# Reading the interface between a nanobody and dCTP deaminase

A lysine stands on a surface loop of dCTP deaminase, with a glutamate right beside it. This pair of opposite charges lies at the centre of the site addressed here by a 124-residue nanobody (VHH).

Target sequence: MSIKSDRWIREQALKGMIEPFSEKQVREGVISYGLSSYGYDLRVSNEFKIFTNVNSAIIDPKNFDERSFVTVEADSVIVPPNSFALARSIEYFRIPRDVLTICVGKSTYARCGIIVNVTPFEPEWEGYVTLEISNTTPLPAKVYANEGLCQILFFQGDEPCEISYADKKGKYQNQQGIVLPKL

Starting nanobody: QVQLVESGGGLVQAGGSLRLSCAASRRTSSILAMAWFRQAPGKEREFVAKILLDDDITTYGDSVKGRFTISRDKGKNTVYLQMDSLKPEDTAVYYCAASTSAEGLRYPESYDYWGQGTQVTVSS

The predicted pose of the binder on its target:
């Protein structure tokens, strides 16, 4: 198993792994995004679901109340103190059958107490990424749309998996927008 | 505004070589990439090759990889396409393009400036 460099990522992206794909890091005036030496920095779109607790006393992942979110489209949003938001990537991803991914929030946000969590993309998964953005601070936190949010690392397995995400018809396959928790 | 002018097209026998040139009419630091596309009669415009202008990283379409070489003249706004081992299937109008973006560089829609094209005909 090896982490894949910018050369491999470029080759796969040009075959459709990442779309749109920026072949360079874009840094001026933005939180950076695009191709780096051993990963790719994705952008968050302008669509956010901001958590609100008006109708729930408890978050229950087995009985999630979809009314807990307010949808906002904006160039930037405020995530309330000690709260979170959902968002999606600008990029559509198509993961090869022999590749697993890991996503890491960009340090710019992490150093502000804003944590981005994304579960690994499994072999043959495709879709827009649902991004989980947590404000761990007692202050409102700003998140910028259309700028970098997290970095994706690509790991190529030593052999093809027997059952891919597509084979098992995973519940988050072909995500077109922000997807709420499913069982 | 940038004007791109292609030259060097012509008729060549299969197995032969041609070198295309693309001259930009003025410099701009905002251009990040230059590329060649081609269009055969009745087909869509096909990506041939591109070069990133700051580090000279090159990318080739699958049908030309190993046979074509994109390069540029240092200190000039000129890009070249060396076409070797030409095949009849390479017959097309070849277009030079330039982009101010690093995004989507295999797609024609990502290019801001286009030349008028130069005909390349490869005879059997």
């Amino acid at each position: 198993m090896s982490i894949k460099s910018d050369r491999w990522i470029r080759e796969q992206a040009l075959k459709g792994m990442i779309e749109p794909f920026s072949e360079k890091q874009v840094r001026e005036g933005v939180i950076s995004y695009g191709l780096s030496s051993y990963g790719y920095d994705l952008r968050v779109s302008n669509e956010f679901k901001i958590f609100t607790n008006v109708n729930s006393a408890i978050i229950d992942p087995k009985n999630f109340d979809e009314r807990s979110f307010v949808t906002v489209e904006a160039d930037s949003v405020i995530v309330p103190p000690n709260s979170f938001a959902l968002a999606r990537s600008i990029e559509y991803f198509r993961i090869p059958r022999d590749v697993l991914t890991i996503c890491v929030g960009k340090s710019t946000y992490a150093r502000c107490g804003i944590i981005v969590n994304v579960t690994p993309f499994e072999p043959e998964w495709e879709g827009y990424v649902t991004l989980e953005i947590s404000n761990t601070t007692p202050l409102p936190a700003k998140v910028y749309a259309n700028e970098g949010l997290c970095q994706i690392l690509f790991f190529q397995g030593d052999e093809p998996c027997e059952i891919s995400y597509a084979d098992k018809k995973g519940k988050y396959q072909n995500q077109q927008g922000i997807v709420l928790p499913k069982l | 505004q940038v004007q791109l002018v292609e030259s060097g097209g012509g008729l060549v026998q299969a197995g032969g070589s041609l070198r295309l040139s693309c001259a930009a009419s003025r410099r701009t630091s905002s251009i990040l990439a230059m590329a060649w596309f081609r269009q055969a009669p009745g087909k869509e415009r096909e990506f041939v090759a591109k070069i990133l202008l700051d580090d000279d990283i090159t990318t080739y379409g699958d049908s030309v990889k190993g046979r074509f070489t994109i390069s540029r003249d240092k200190g000039k706004n000129t890009v070249y396409l060396q076409m070797d081992s030409l095949k009849p299937e390479d017959t097309a109008v070849y277009y030079c393009a330039a982009s101010t973006s690093a995004e989507g560089l295999r797609y024609p829609e990502s290019y801001d400036y286009w030349g008028q094209g130069t005909q390349v005909t490869v005879s059997s």

Residues are numbered sequentially along each chain, without an antibody numbering scheme. All structures and outcomes here are model predictions, not experimental results.

The lysine is target K24 and its neighbour is E23. The site also includes the target's loop residues P20, F21, S22, V26 and Y33, helical R10 and L14, and R43 on a strand. The nanobody meets them with its CDR2 and CDR3 loops. Each step mutates the current lead, the best design so far.

## Step 1: K50R

Does K50R improve or worsen predicted binding?

Result: It worsens it. Binder K50, in CDR2, forms a salt bridge with target E23 while lying near the like charge of target R10. With arginine, no reliable pose emerges. The charge is preserved, so the bulkier tip may fit poorly between these neighbours.

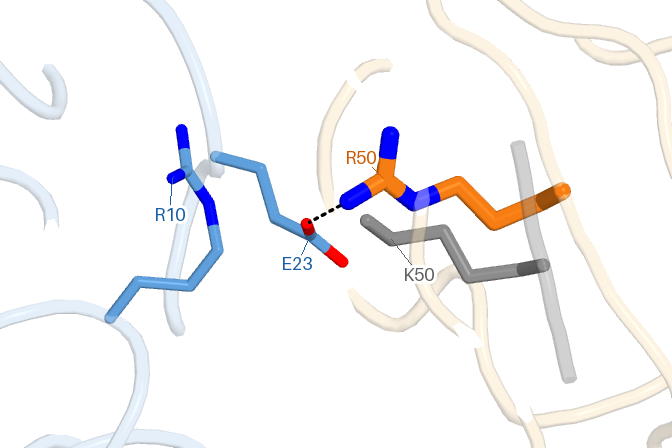
K50R near target R10 and E23, with the old side chain gray, the new one orange and target residues blue. Each close-up shows one of several predicted models, with close polar atoms joined by dashes; some don't hold up in repeat predictions, and the text doesn't count them.

## Step 2: G104I/R106I

Is G104I/R106I expected to be a favourable change?

Result: No, unfavourable. In the binder's CDR3, G104 hydrogen-bonds backbone to backbone with target F21, and R106 rests against target L14. The variant has no dependable placement. Branched isoleucine may restrict a backbone that needs glycine's freedom, but either mutation could be responsible.

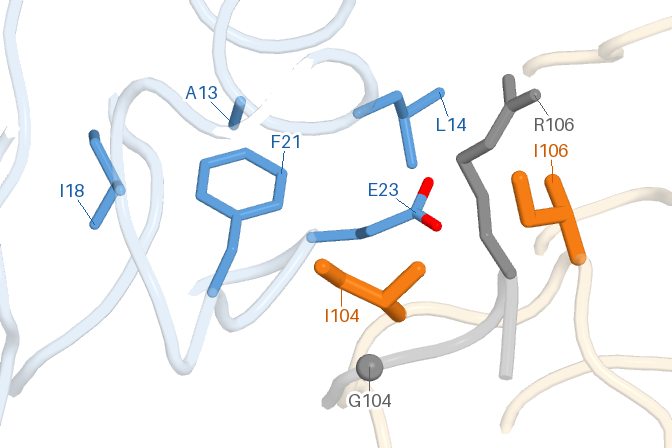
G104I/R106I with target L14, F21 and E23.

## Step 3: D54I/D55N

Up, down or flat: predicted binding after D54I/D55N?

Result: Down. Both CDR2 aspartates form salt bridges with target K24, and D54 also packs against it. Neither replacement is charged, and the modelled complex becomes uncertain. Losing the acidic partners of that lysine is the likely cost.

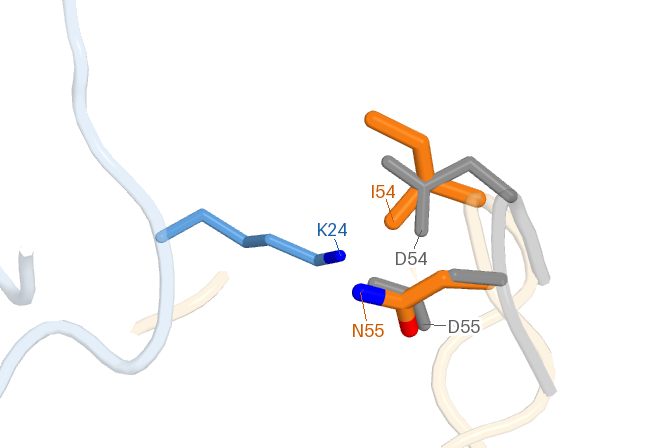
D54I/D55N beside target K24, overlaid on the earlier design's pose.

## Step 4: L52V/L105I

Is modelled binding better after L52V/L105I, or not?

Result: It is worse. Binder L52 in CDR2 lies against target K24, and L105 in CDR3 against target E23. The variant cannot be placed with confidence. Both replacements remain hydrophobic but branch closer to the backbone, which suggests that shape or reach matters at one position or both.

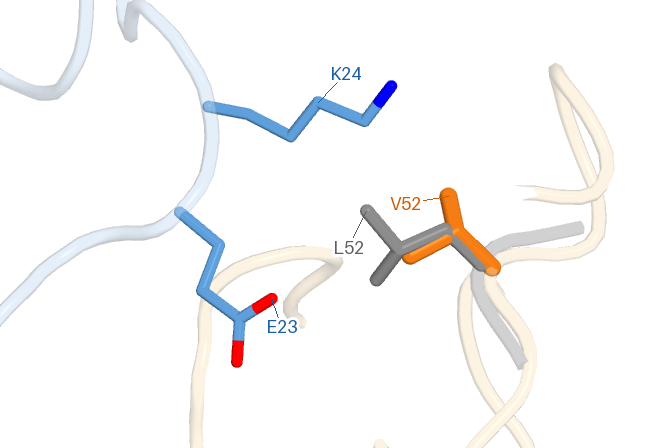
L52V beside target E23 and K24, overlaid on the earlier design's pose.

## Step 5: L52F

Is L52F tolerated without loss of predicted affinity?

Result: Yes, and predicted affinity even improves. Leucine packs only on target K24, whereas phenylalanine covers E23 as well. Charged side chains have nonpolar stems, which a broad ring can plausibly shelter. Binder K50 also no longer sits close to target R10, perhaps easing repulsion. L52F joins the lead.

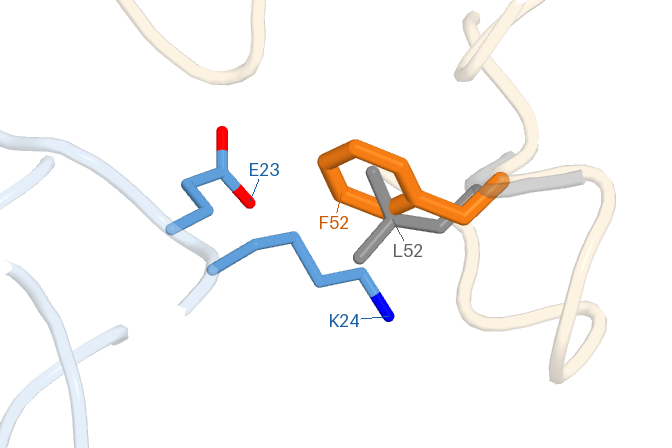
L52F with target E23 and K24.

## Step 6: A102S/Y107E

Does A102S/Y107E leave computed binding better or worse than the current lead's?

Result: Better. Binder A102, in CDR3, makes a backbone hydrogen bond with target E23 and packs on K24. Serine keeps these and adds a hydrogen bond to target S22. Binder position 107 has no lasting target contact as tyrosine or glutamate. The new bond is an appealing explanation, though an indirect effect of Y107E cannot be excluded. Both mutations carry forward.

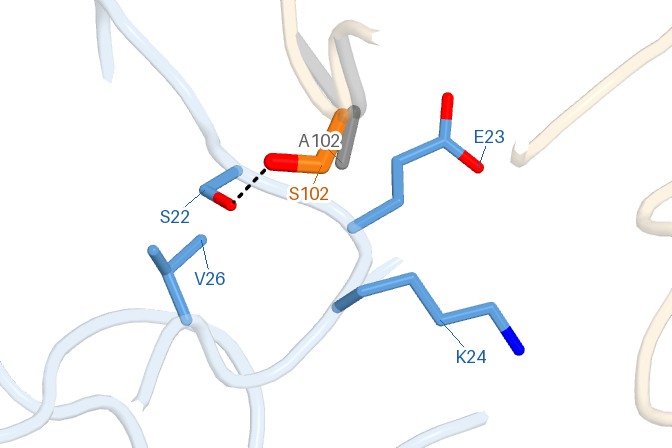
A102S among target S22, E23, K24 and V26.

## Step 7: S102V

Does S102V strengthen or weaken predicted binding?

Result: It weakens it greatly. Valine retains the backbone bond to target E23 and the packing on K24, but has no hydroxyl to offer target S22. Alanine lacks one too, so valine's extra bulk may add to the penalty.

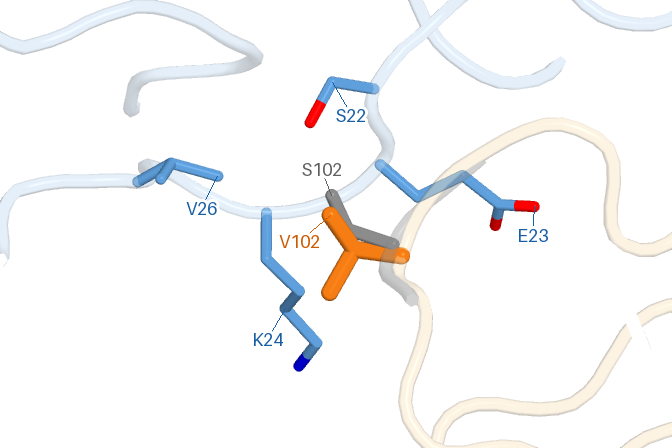
S102V among target S22, E23, K24 and V26.

## Step 8: G104D

Do the predictions count G104D as favourable?

Result: No, unfavourable. In the current lead, binder G104 only grazes target F21, and aspartate does the same. The contacts do not explain the decline. A need for glycine's flexibility would fit both this step and step 2.

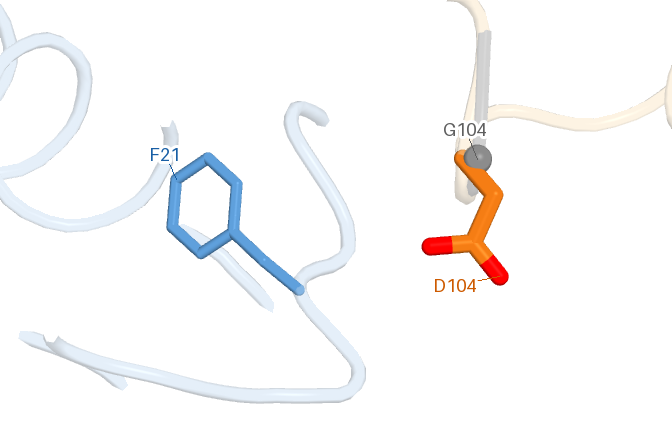
G104D beside target F21.

## Step 9: I57E/G104Y

Does computed binding go up, go down or stay flat after I57E/G104Y?

Result: Sharply down. Binder I57, in CDR2, packs against target R10, while G104 brushes target F21. Glutamate might pair with the arginine and tyrosine with the aromatic ring, yet no convincing pose results. Position 104 is suspect again, but lost packing at 57 may also contribute.

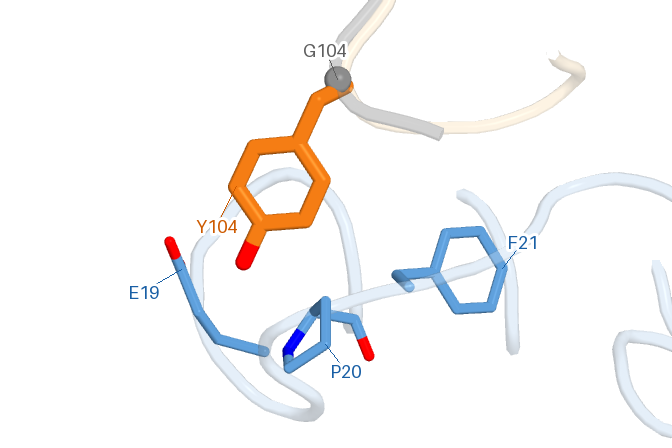
G104Y near target E19, P20 and F21, overlaid on the earlier design's pose.

## Step 10: R106L

Is predicted binding better after R106L?

Result: Better, yes. Binder R106 by now makes only glancing contact with target L14, whereas leucine packs against it. A hydrophobic side chain probably suits this helical leucine better than a long, charged one. The isoleucine in step 2 does not contradict this, since it came with G104I. R106L is kept.

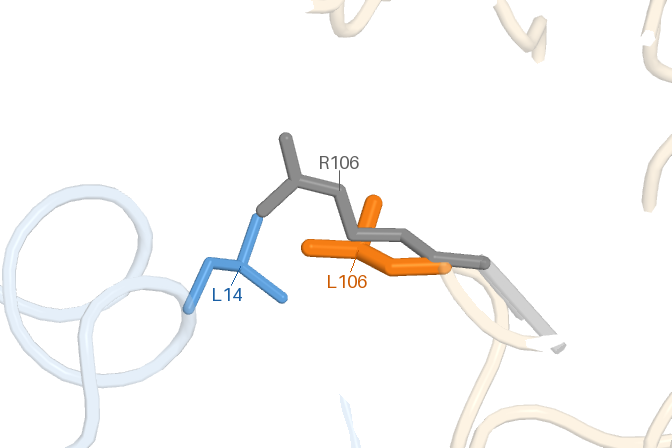
R106L with target L14.

## Step 11: F52Y/E103M

Is F52Y/E103M tolerated with its modelled affinity intact?

Result: No, much of the modelled affinity is lost. Binder F52 covers target E23 and K24. Binder E103, in CDR3, lies against target F21 and S22 and forms a salt bridge with R43. The variant has no trustworthy pose. Methionine cannot supply that salt bridge, and tyrosine may bury a hydroxyl awkwardly, but the effects cannot be separated.

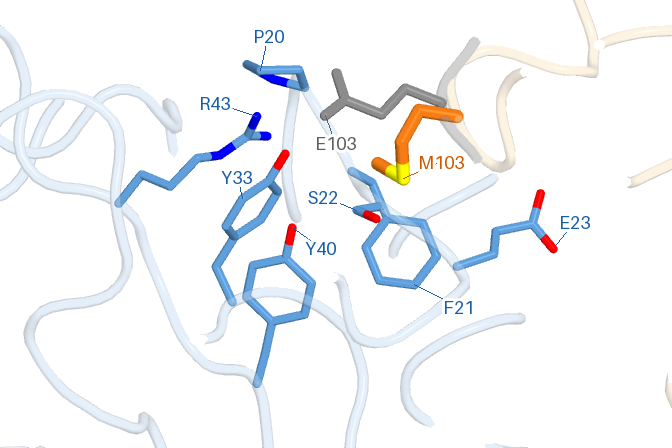
E103M near target F21, S22, Y33 and R43, overlaid on the earlier design's pose.

## Step 12: D54M/D55E

Is D54M/D55E predicted to bind better or worse than the current lead?

Result: Far worse. Both binder aspartates pair with target K24, and after the change the binding arrangement is unresolved. Unlike step 3, this variant retains a negative charge. The lysine may need both acids, or glutamate's extra length may misplace the remaining one.

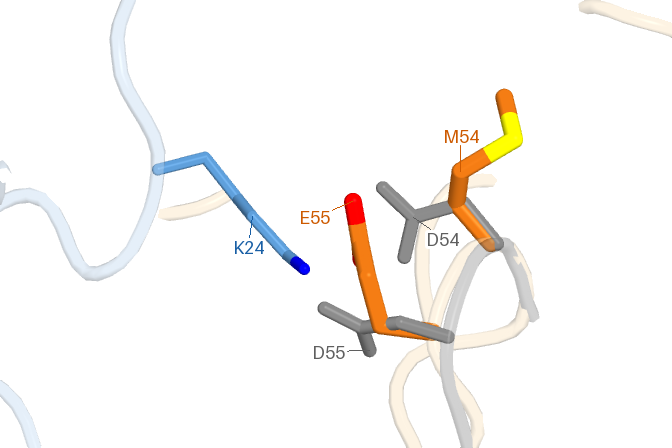
D54M/D55E beside target K24, overlaid on the earlier design's pose.

## Step 13: T59N/L105N

Does T59N/L105N help or harm predicted binding?

Result: It harms it severely. Binder T59, in CDR2, lightly touches target R10, L14 and E23, and binder L105 skims E23. The variant lacks a well-defined pose. Such faint contacts hardly explain the loss, so one or both residues may support the binder's own loop structure.

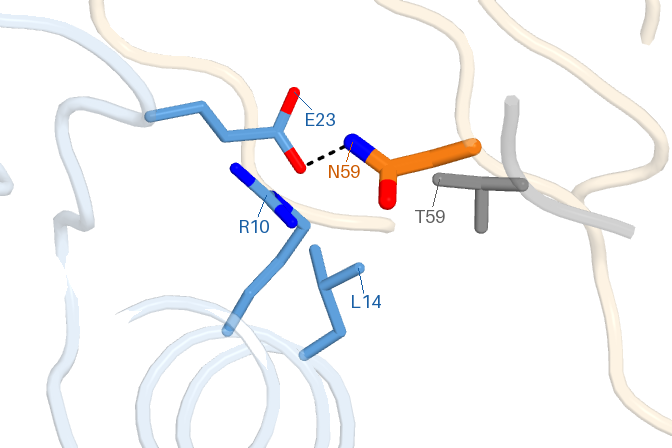
T59N near target R10, L14 and E23.

## Step 14: K50E

Is K50E a favourable change in the modelled complex?

Result: No, strongly unfavourable. Binder K50 forms a salt bridge with target E23, and the glutamate variant yields no credible placement. Reversing the charge presumably turns attraction into repulsion.

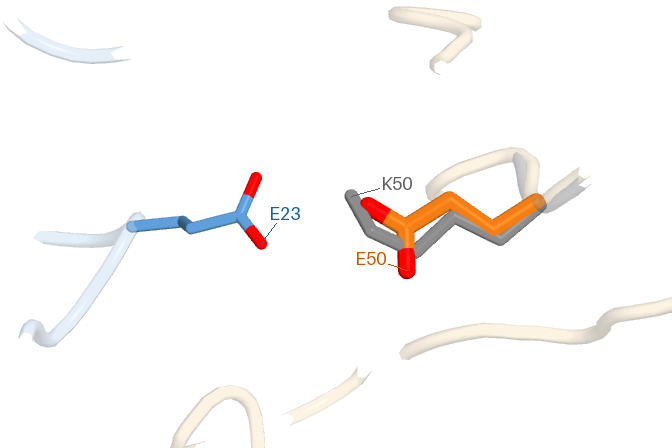
K50E beside target E23, overlaid on the earlier design's pose.

## Step 15: S102D

Up, down or flat: expected binding after S102D?

Result: Far down. Binder S102 nestles against target S22, E23 and K24, and aspartate leaves the pose in doubt. Its larger, charged side chain cannot donate serine's hydrogen bond and may be repelled by E23. Together with valine, it suggests a snug site for a small, neutral residue.

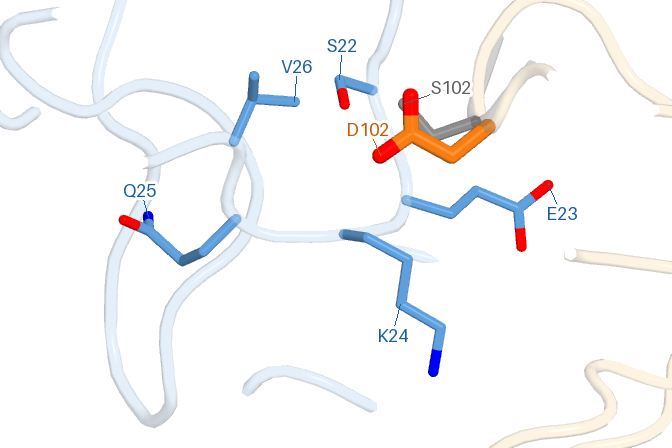
S102D along target S22 to V26, overlaid on the earlier design's pose.

## Step 16: K50H

Is computed binding better after K50H, or not?

Result: It is much worse. Histidine still reaches target E23, but a hydrogen bond replaces lysine's salt bridge. Histidine is shorter and mostly uncharged at neutral pH. Since arginine and glutamate also fall short, this position seems to need both lysine's charge and its slender shape.

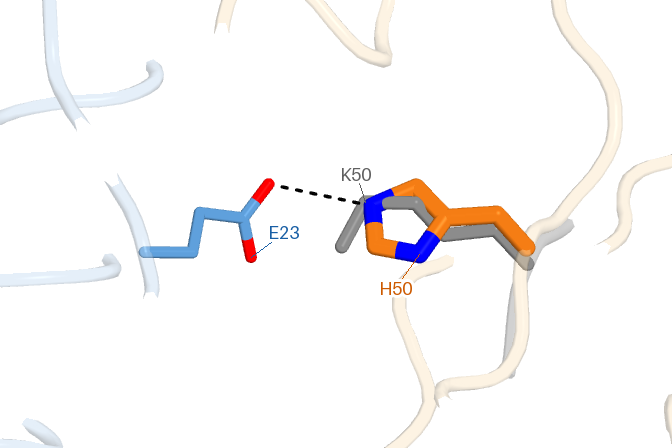
K50H with target E23.

## What this target wants from a binder

The best design is the lead from step 10, carrying L52F/A102S/Y107E/R106L. It is predicted to bind far better than the starting nanobody, with moderate confidence in its interface.

Final nanobody: QVQLVESGGGLVQAGGSLRLSCAASRRTSSILAMAWFRQAPGKEREFVAKIFLDDDITTYGDSVKGRFTISRDKGKNTVYLQMDSLKPEDTAVYYCAASTSSEGLLEPESYDYWGQGTQVTVSS

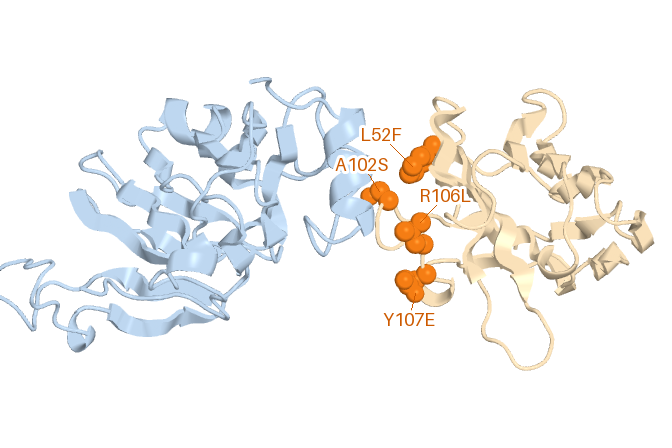
The whole final complex, with the target pale blue, the binder pale orange and side chains that differ from the start as orange spheres.

The predictions favour matched charges around the target's loop: binder K50 for target E23, binder D54 and D55 for target K24, and binder E103 for target R43. The evidence is most direct for K50, because the acids are only ever changed alongside another residue.

They also favour close packing around those charges. Phenylalanine at binder position 52 covers target E23 and K24, leucine at 106 meets target L14, and isoleucine at 57 rests on target R10. At 102, small, polar serine reaches target S22 while its backbone bonds to E23. Binder E107 is retained without a demonstrated role.

The changes to avoid, on these predictions, are removing or reshaping the charged partners, putting bulk or negative charge at binder position 102, and replacing G104. Binder T59 and L105 deserve caution too, since even residues with faint target contacts may help hold the interface in shape.